A two-helix minibinder on a YwgA family protein, one swap at a time

The target is a YwgA family protein from Bacillaceae; the chain shown may be one domain of it.

Target sequence: MLNDHLNVMALFSMSGEVVGRKKLQKMVYIAKHLGFPFNERYHFHRYGPYSDELTVRLEELCNLGFLEEYEEDKGHYAQYRYILSSRGEDFLKMYRSPLSVYGPLCNSLNTQSSRFLELLSTIIYFEGLEKRKRDDKIRQLKKKQNYTELDFKEAYTYLKELEQHKPTVM

The binder is a 79-residue minibinder with two helices that contact the target.

Starting design: GLKEKIKKTEKRIKNAIKNLKELKEERKEAKEKIKAGENEEAWLRILEILIEAYKEYIKRLKQRKKDLIKELKEEEEEN

Structure prediction before any mutation:
Amino acid sequence: MLNDHLNVMALFSMSGEVVGRKKLQKMVYIAKHLGFPFNERYHFHRYGPYSDELTVRLEELCNLGFLEEYEEDKGHYAQYRYILSSRGEDFLKMYRSPLSVYGPLCNSLNTQSSRFLELLSTIIYFEGLEKRKRDDKIRQLKKKQNYTELDFKEAYTYLKELEQHKPTVM
Amino acid sequence: GLKEKIKKTEKRIKNAIKNLKELKEERKEAKEKIKAGENEEAWLRILEILIEAYKEYIKRLKQRKKDLIKELKEEEEEN
Repeated sequence: MLNDHLNVMALFSMSGEVVGRKKLQKMVYIAKHLGFPFNERYHFHRYGPYSDELTVRLEELCNLGFLEEYEEDKGHYAQYRYILSSRGEDFLKMYRSPLSVYGPLCNSLNTQSSRFLELLSTIIYFEGLEKRKRDDKIRQLKKKQNYTELDFKEAYTYLKELEQHKPTVM
Repeated sequence: GLKEKIKKTEKRIKNAIKNLKELKEERKEAKEKIKAGENEEAWLRILEILIEAYKEYIKRLKQRKKDLIKELKEEEEEN
């Protein structure tokens, strides 16, 4: 239990501010795939991999005063920003997390767009399918995203780079 | 509506109580490790802070539920 809270707080300590609820879901999913010890369970939702447990944990961290959520009105939608609070920073300083090895991964993921991370997370979710069948299924499921061949090439290149830099647990 | 908000709050209370119970078990384990000579004092301090935060959160959730129930009764009496 305590580790689950510390893991989410450590993500924010390494990533800084995260803009967008959907982006955060994808960041955690991809980081978990690459070895970050998140225990939150994911299922495939209309918009890709999604964890209700993470959503509840974020609400709890905000209400406990460790995480801050800011709402910004963007006209047609509300955008949410998440940042570790000063209380959350002080709390995390008491804990010497071994997760600093994931700092480069978390920072890299946070520089990507929500649209790109949706593609990457969906590729990971369907990794059991043969590539051509996987790509065709993603194009069908995500028609509104209008993913191009270049989008797929960039996603596969980026995934390979992430896998080359993931920490080795021995 | 108000009924949905009450149900959501009840679910949050149940989940928070479950989490508090798990944290108390982790506290018990940390205390046993300290008694056995392990270096767990910092971990125990972190656990105590989180346990107290959950107690305060649960109290706020129970008050929110009480307020929502009062609001629902007032709305029903006006109809």

The starting design lays both helices across a surface built mainly from target helices, with loop residues M1, F66 and Y95 at its edges. On helix 1, binder R12 forms a salt bridge with target E59, N15 and N19 hydrogen-bond to target E60, and E22, L23 and E26 gather around target M1. The E26 side chain also hydrogen-bonds to the backbone of target M1 and L2. On helix 2, binder W43, I46, L47, I49 and L50 cover a greasy patch that includes target L2, L6, F91 and M94. Farther along, Y54 reaches target H5, E60 and L64, Y57 packs against E60, N63 and L64, and R60 hydrogen-bonds to the backbone of N63.

Every verdict on binding here is inferred from predicted structures; none has been measured. Each variant is compared with the running best, which at first is the starting design.

1. The first swap is I46F, on helix 2. I46 sits against target L2, F91, M94 and Y95, in the middle of the greasy patch. The variant is predicted to bind worse, so the starting design stays the running best. F46 touches the same four residues, but nearby I49 loses its contact with M94 and L50 loses F66. The larger aromatic ring probably disturbs its neighbors without gaining anything itself.

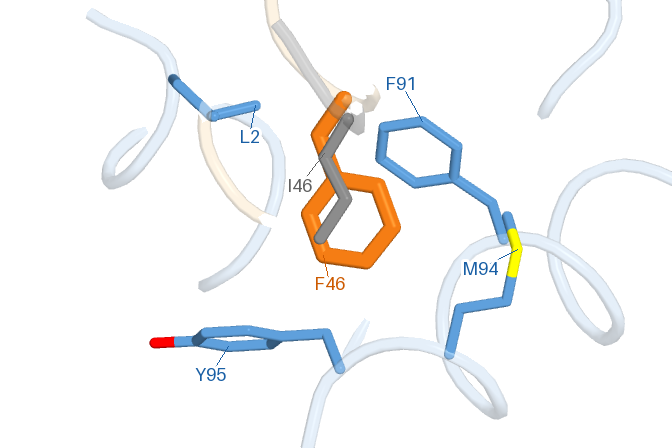
I46F on the binder, old side chain gray and new one orange, with target L2, F91, M94 and Y95 in blue. Only one of the repeated predictions is pictured each time, with dashes for its possible hydrogen bonds; the text goes by what most predictions agree on, which may be fewer bonds.

2. Next comes Y54L. Y54 does two jobs: it hydrogen-bonds to target H5 and E60, and it packs against H5, E60 and L64. The swap is computed to be strongly unfavorable and is dropped. The prediction no longer settles on a confident placement, so L54's contacts can't be read. Leucine is greasy but cannot make a side-chain hydrogen bond, and that loss is a likely part of the trouble.

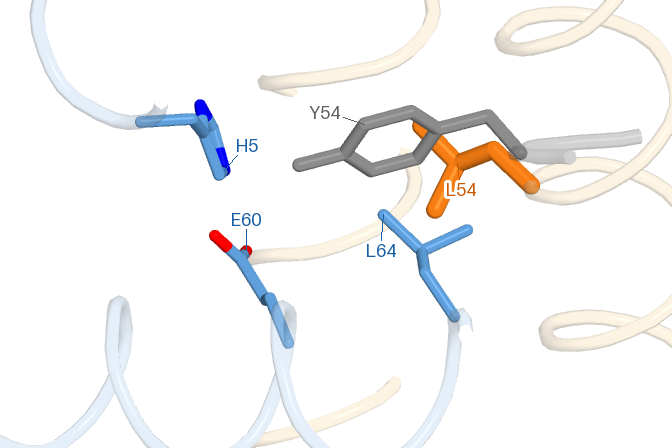
Y54L on the binder, with target H5, E60 and L64.

3. Y54A tests the same position with a much smaller side chain, again replacing the tyrosine that bonds to and packs against target H5 and E60 and also packs on L64. This variant is predicted to bind far more weakly, and the running best is unchanged. Once more there is no confident placement to read. Alanine lacks both the polar group and the bulk of tyrosine, which fits the result.

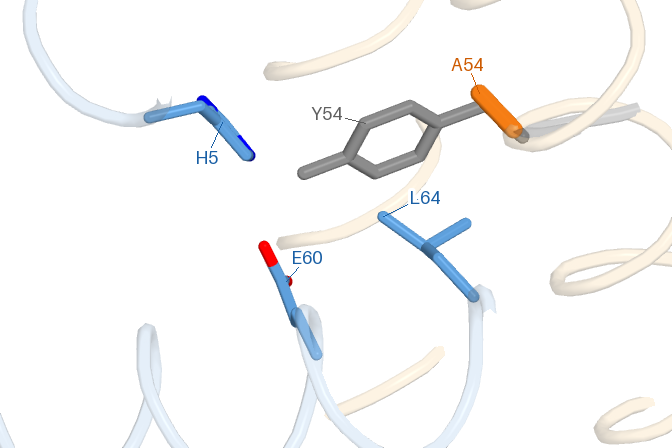
Y54A laid onto the earlier design's pose, with target H5, E60 and L64.

4. L47F enlarges a helix 2 leucine whose one steady contact is target L2. No real change in binding is predicted, and the swap is not kept. F47 still packs against L2. Elsewhere, A53 picks up target L64 while W43 lets go of N3, so the small shifts may simply offset each other.

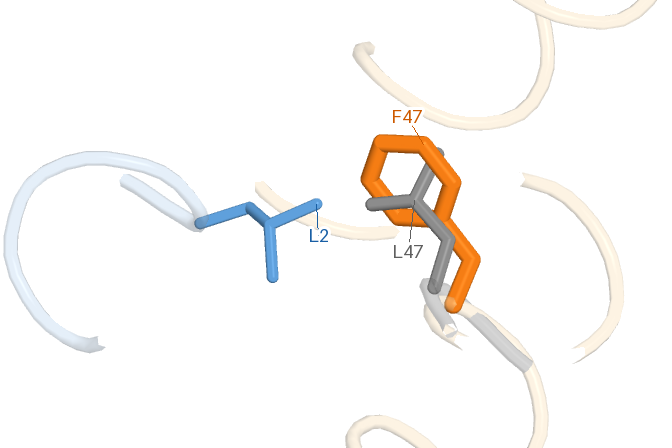
L47F on the binder, with target L2.

5. A42V adds a little bulk at a helix 2 position where the alanine only grazes target M94. The variant comes out level with the running best, which stays as it is. V42 also does no more than graze M94. With so little contact before or after, a flat result is unsurprising.

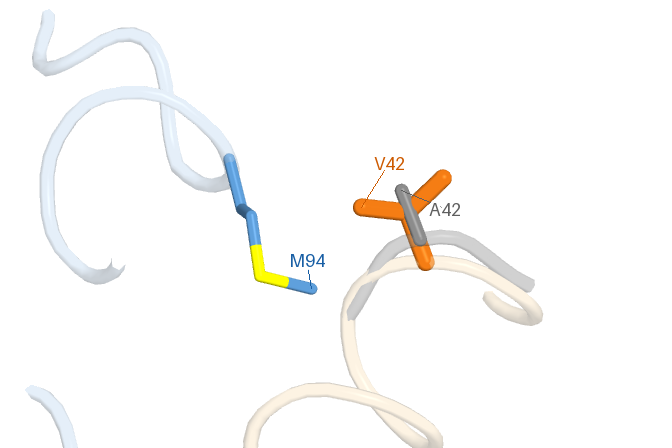
A42V on the binder, with target M94.

6. E22L trades a charged side chain for a greasy one on helix 1, where E22 packs against target M1. Predicted binding stays about where it was, and E22 is retained. L22 packs against M1 as well. The contact seems not to depend on the glutamate's charge.

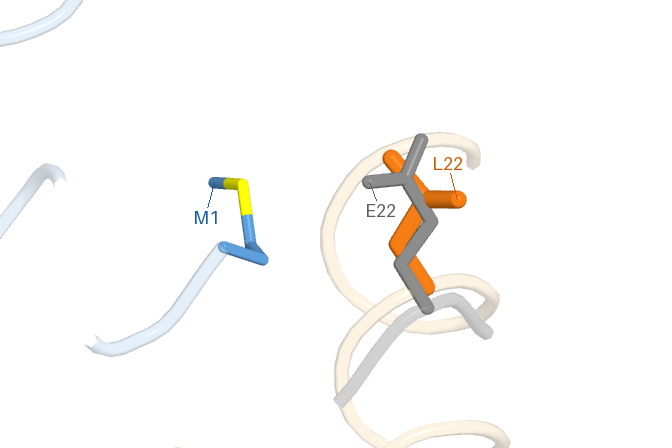
E22L on the binder, with target M1.

7. N15F replaces a helix 1 asparagine that hydrogen-bonds to target E60. Binding is computed to be essentially unchanged, so N15 remains. F15 packs against target V56 and E60, and neighboring R12 now touches V56 too. The new greasy contact may roughly pay for the lost hydrogen bond.

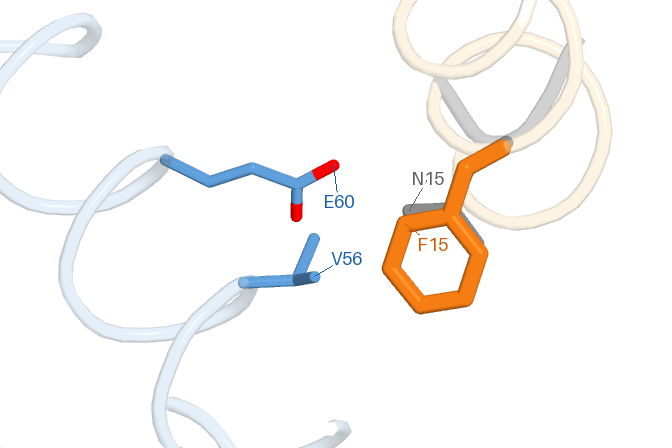
N15F on the binder, with target V56 and E60.

8. W43R puts a long, positively charged side chain in place of a large aromatic one on helix 2. W43 packs against target L2, N3, L6 and Y95. The swap is computed to be favorable, and the design carrying W43R becomes the running best. R43 keeps L2 and Y95 but gives up N3 and L6, while I46 gains L6. On balance the residue itself touches less than before, so the contacts alone don't explain the gain.

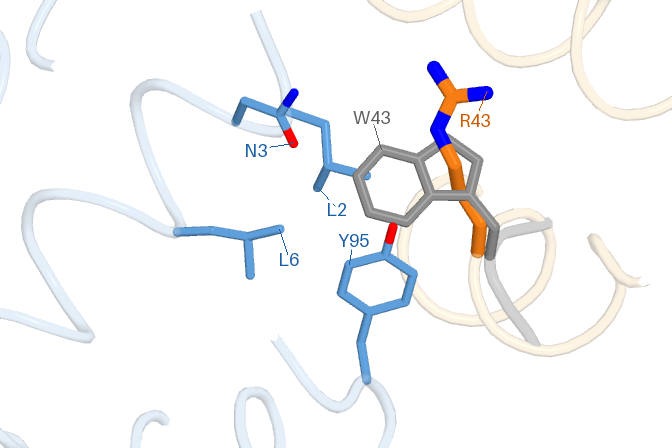
W43R on the binder, with target L2, N3, L6 and Y95.

9. K11R exchanges one positive side chain for another on helix 1, at a position with no steady contact to the target. The variant is predicted to bind no differently, and K11 stays. R11 finds no steady partner either. Since the charge is the same and nothing is touched, there is little here for the swap to alter.

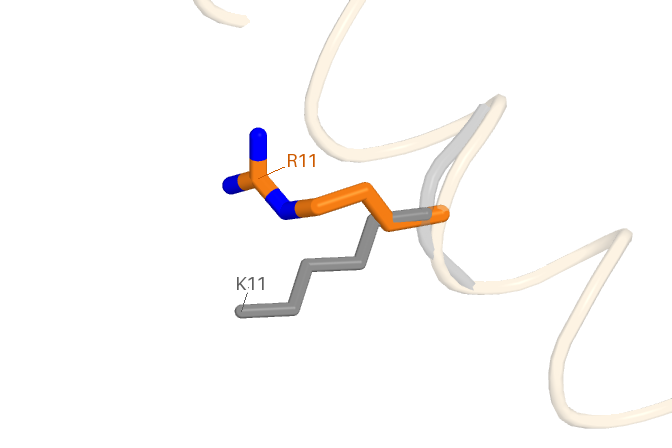
K11R on the binder; no target residue is close enough to be drawn.

10. L23K places a charge where helix 1 packs a leucine against target M1 and L2. It is predicted to diminish binding severely, and the running best still carries L23. No confident placement emerges, so there are no contacts to interpret for K23. A charged lysine is a poor replacement for a greasy residue between two greasy partners, which is the probable cause.

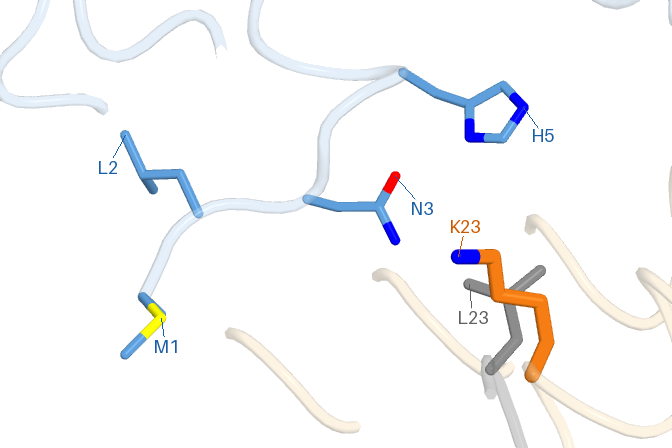
L23K on the binder, with target M1, L2, N3 and H5.

11. N15I returns to the asparagine that hydrogen-bonds to target E60, this time with a branched, greasy side chain. The variant is predicted to bind more tightly, and N15I joins W43R in the running best. I15 packs against target V56 and gives up the bond to E60. Greasy contact with V56 probably helps, but it can't be the whole story: F15 touched V56 too and brought no gain. Isoleucine's smaller size may suit the spot better, though F15 was tried before W43R was in place, so the comparison isn't clean.

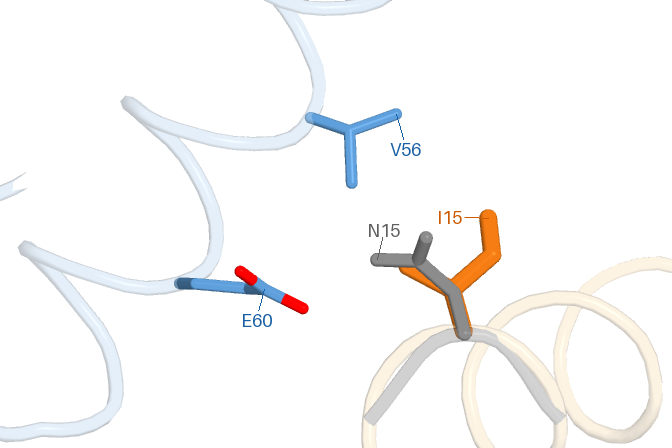
N15I on the binder, with target V56 and E60.

12. E22Q removes the charge from E22, which packs against target M1, while keeping nearly the same size. The outcome is a tie with the running best, and E22 stays. Q22 still packs against M1. Taken with E22L, this suggests that neither charge nor polarity matters much here.

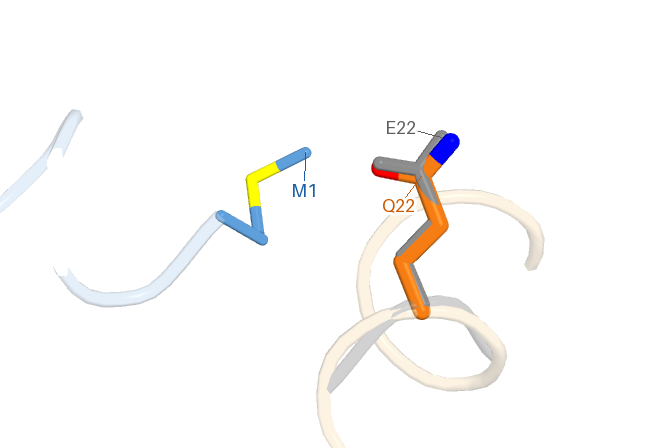
E22Q on the binder, with target M1.

13. A16V thickens helix 1 right beside I15, at an alanine that only grazes target E60. The swap is predicted to bind much worse and is set aside. V16 still just grazes E60, but I15 loses V56 and I46 loses L6. The extra bulk probably pushes the helix away from its best fit, costing contacts made by other residues.

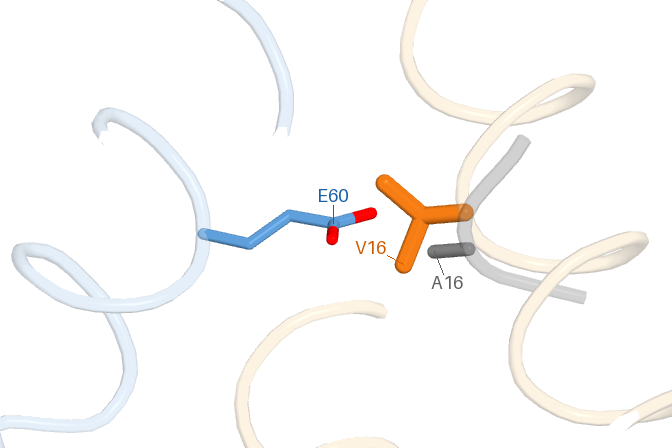
A16V on the binder, with target E60.

14. N19M replaces a helix 1 asparagine that packs against target M1 and hydrogen-bonds to E60. This variant is computed to be unfavorable, so N19 remains. M19 keeps the packing on M1 but has no hydrogen bond to E60, and L50 loses its contact with L2. Losing the polar partner for a charged glutamate is the likeliest cost.

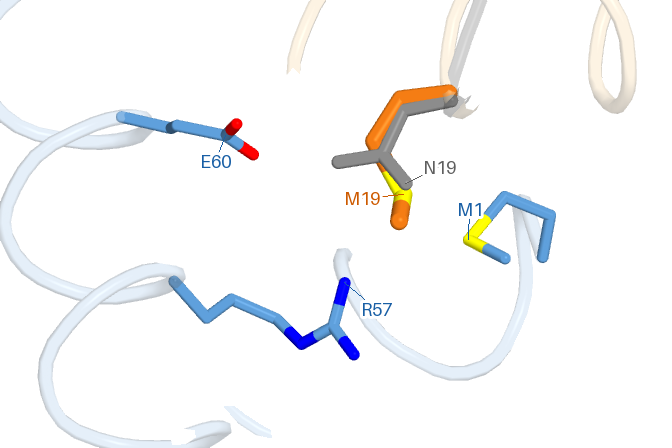
N19M on the binder, with target M1, R57 and E60.

15. L50M alters the helix 2 leucine that packs against target L2, H5, F66 and F91. The predicted effect is weaker binding, and L50 is kept. M50 holds on to H5, F66 and F91 but loses L2, and I46 loses L6, even as R43 gains a hydrogen bond to N3. Methionine is just as greasy, so the fault may lie in how its longer, more flexible chain fits.

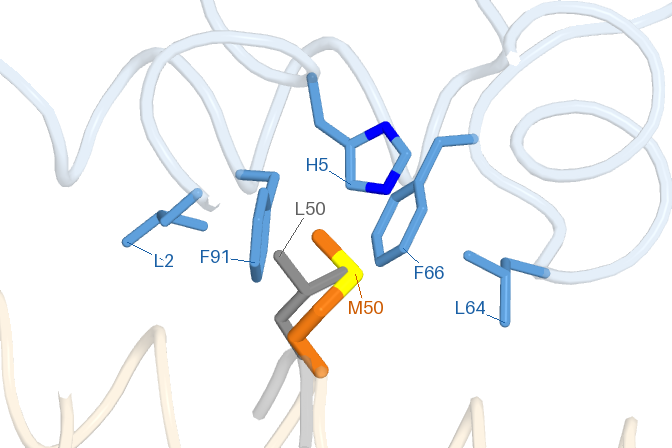
L50M on the binder, with target L2, H5, L64, F66 and F91.

16. L23F keeps position 23 greasy but makes it larger; L23 packs against target M1 and L2. The variant is predicted to bind worse, and the leucine stays. F23 reaches M1, L2 and also H5, yet L50 and Y54 both lose their packing on H5, and I46 loses L6. The bigger ring seems to take space that other residues were using.

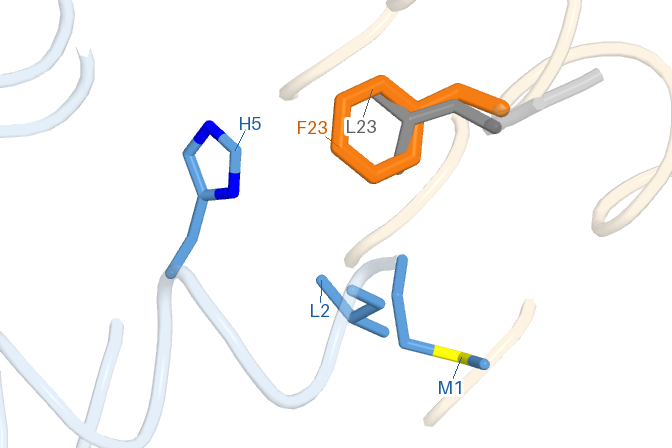
L23F on the binder, with target M1, L2 and H5.

17. R45A shortens a helix 2 arginine that has no steady contact with the target. No meaningful difference is predicted, and R45 is retained. A45 merely grazes target M94, while Y54 loses its packing on E60. That loss might have been expected to hurt, and the contacts don't show why it doesn't.

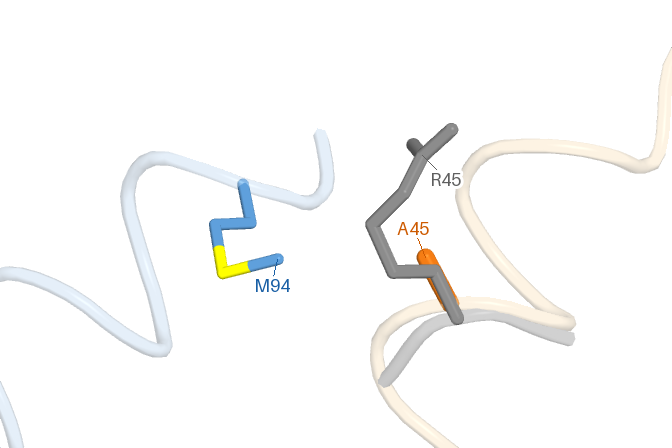
R45A on the binder, with target M94.

The overall best is therefore the starting design with W43R + N15I, and it is predicted to bind far better than the start.

Final design: GLKEKIKKTEKRIKIAIKNLKELKEERKEAKEKIKAGENEEARLRILEILIEAYKEYIKRLKQRKKDLIKELKEEEEEN

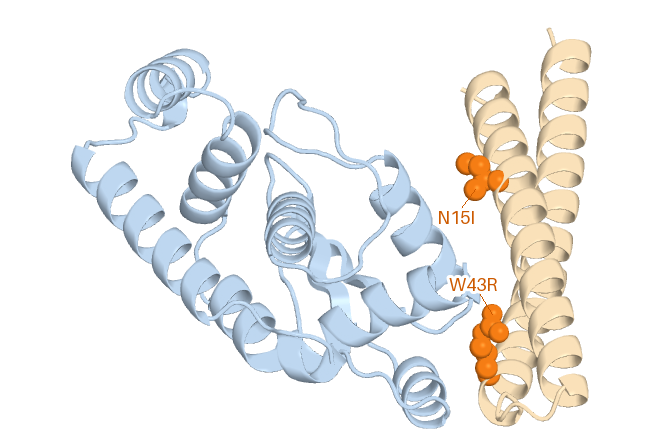
The whole final complex, target pale blue and binder pale orange, with the side chains that differ from the start, at 15 and 43, as orange spheres.

What does this target want from a binder? The predictions favor a greasy core of medium-sized side chains facing target M1, L2, L6, F91 and M94. At 23, leucine is preferred to both lysine and phenylalanine; at 46, isoleucine to phenylalanine; and at 50, leucine to methionine. Extra size or reach tends to cost contacts nearby, although position 47 tolerates phenylalanine.

Around that core, a few polar contacts appear to matter. Tyrosine at 54, which both bonds to and packs against target H5 and E60, is the clearest case, since leucine and alanine both fail badly in the predictions. Asparagine at 19, bonded to E60, is favored over methionine. Position 15 is different: giving up its bond to E60 is acceptable, and isoleucine against V56 is favored, while phenylalanine only breaks even in the earlier background.

Arginine at 43 is favored over tryptophan for reasons the contacts leave open. Position 16 should stay small. Positions 11, 22, 42 and 45 look tolerant of the swaps tried, so they offer freedom more than gains. The things to avoid are a charge in the greasy core, added bulk where the helix lies close, and the loss of the tyrosine at 54.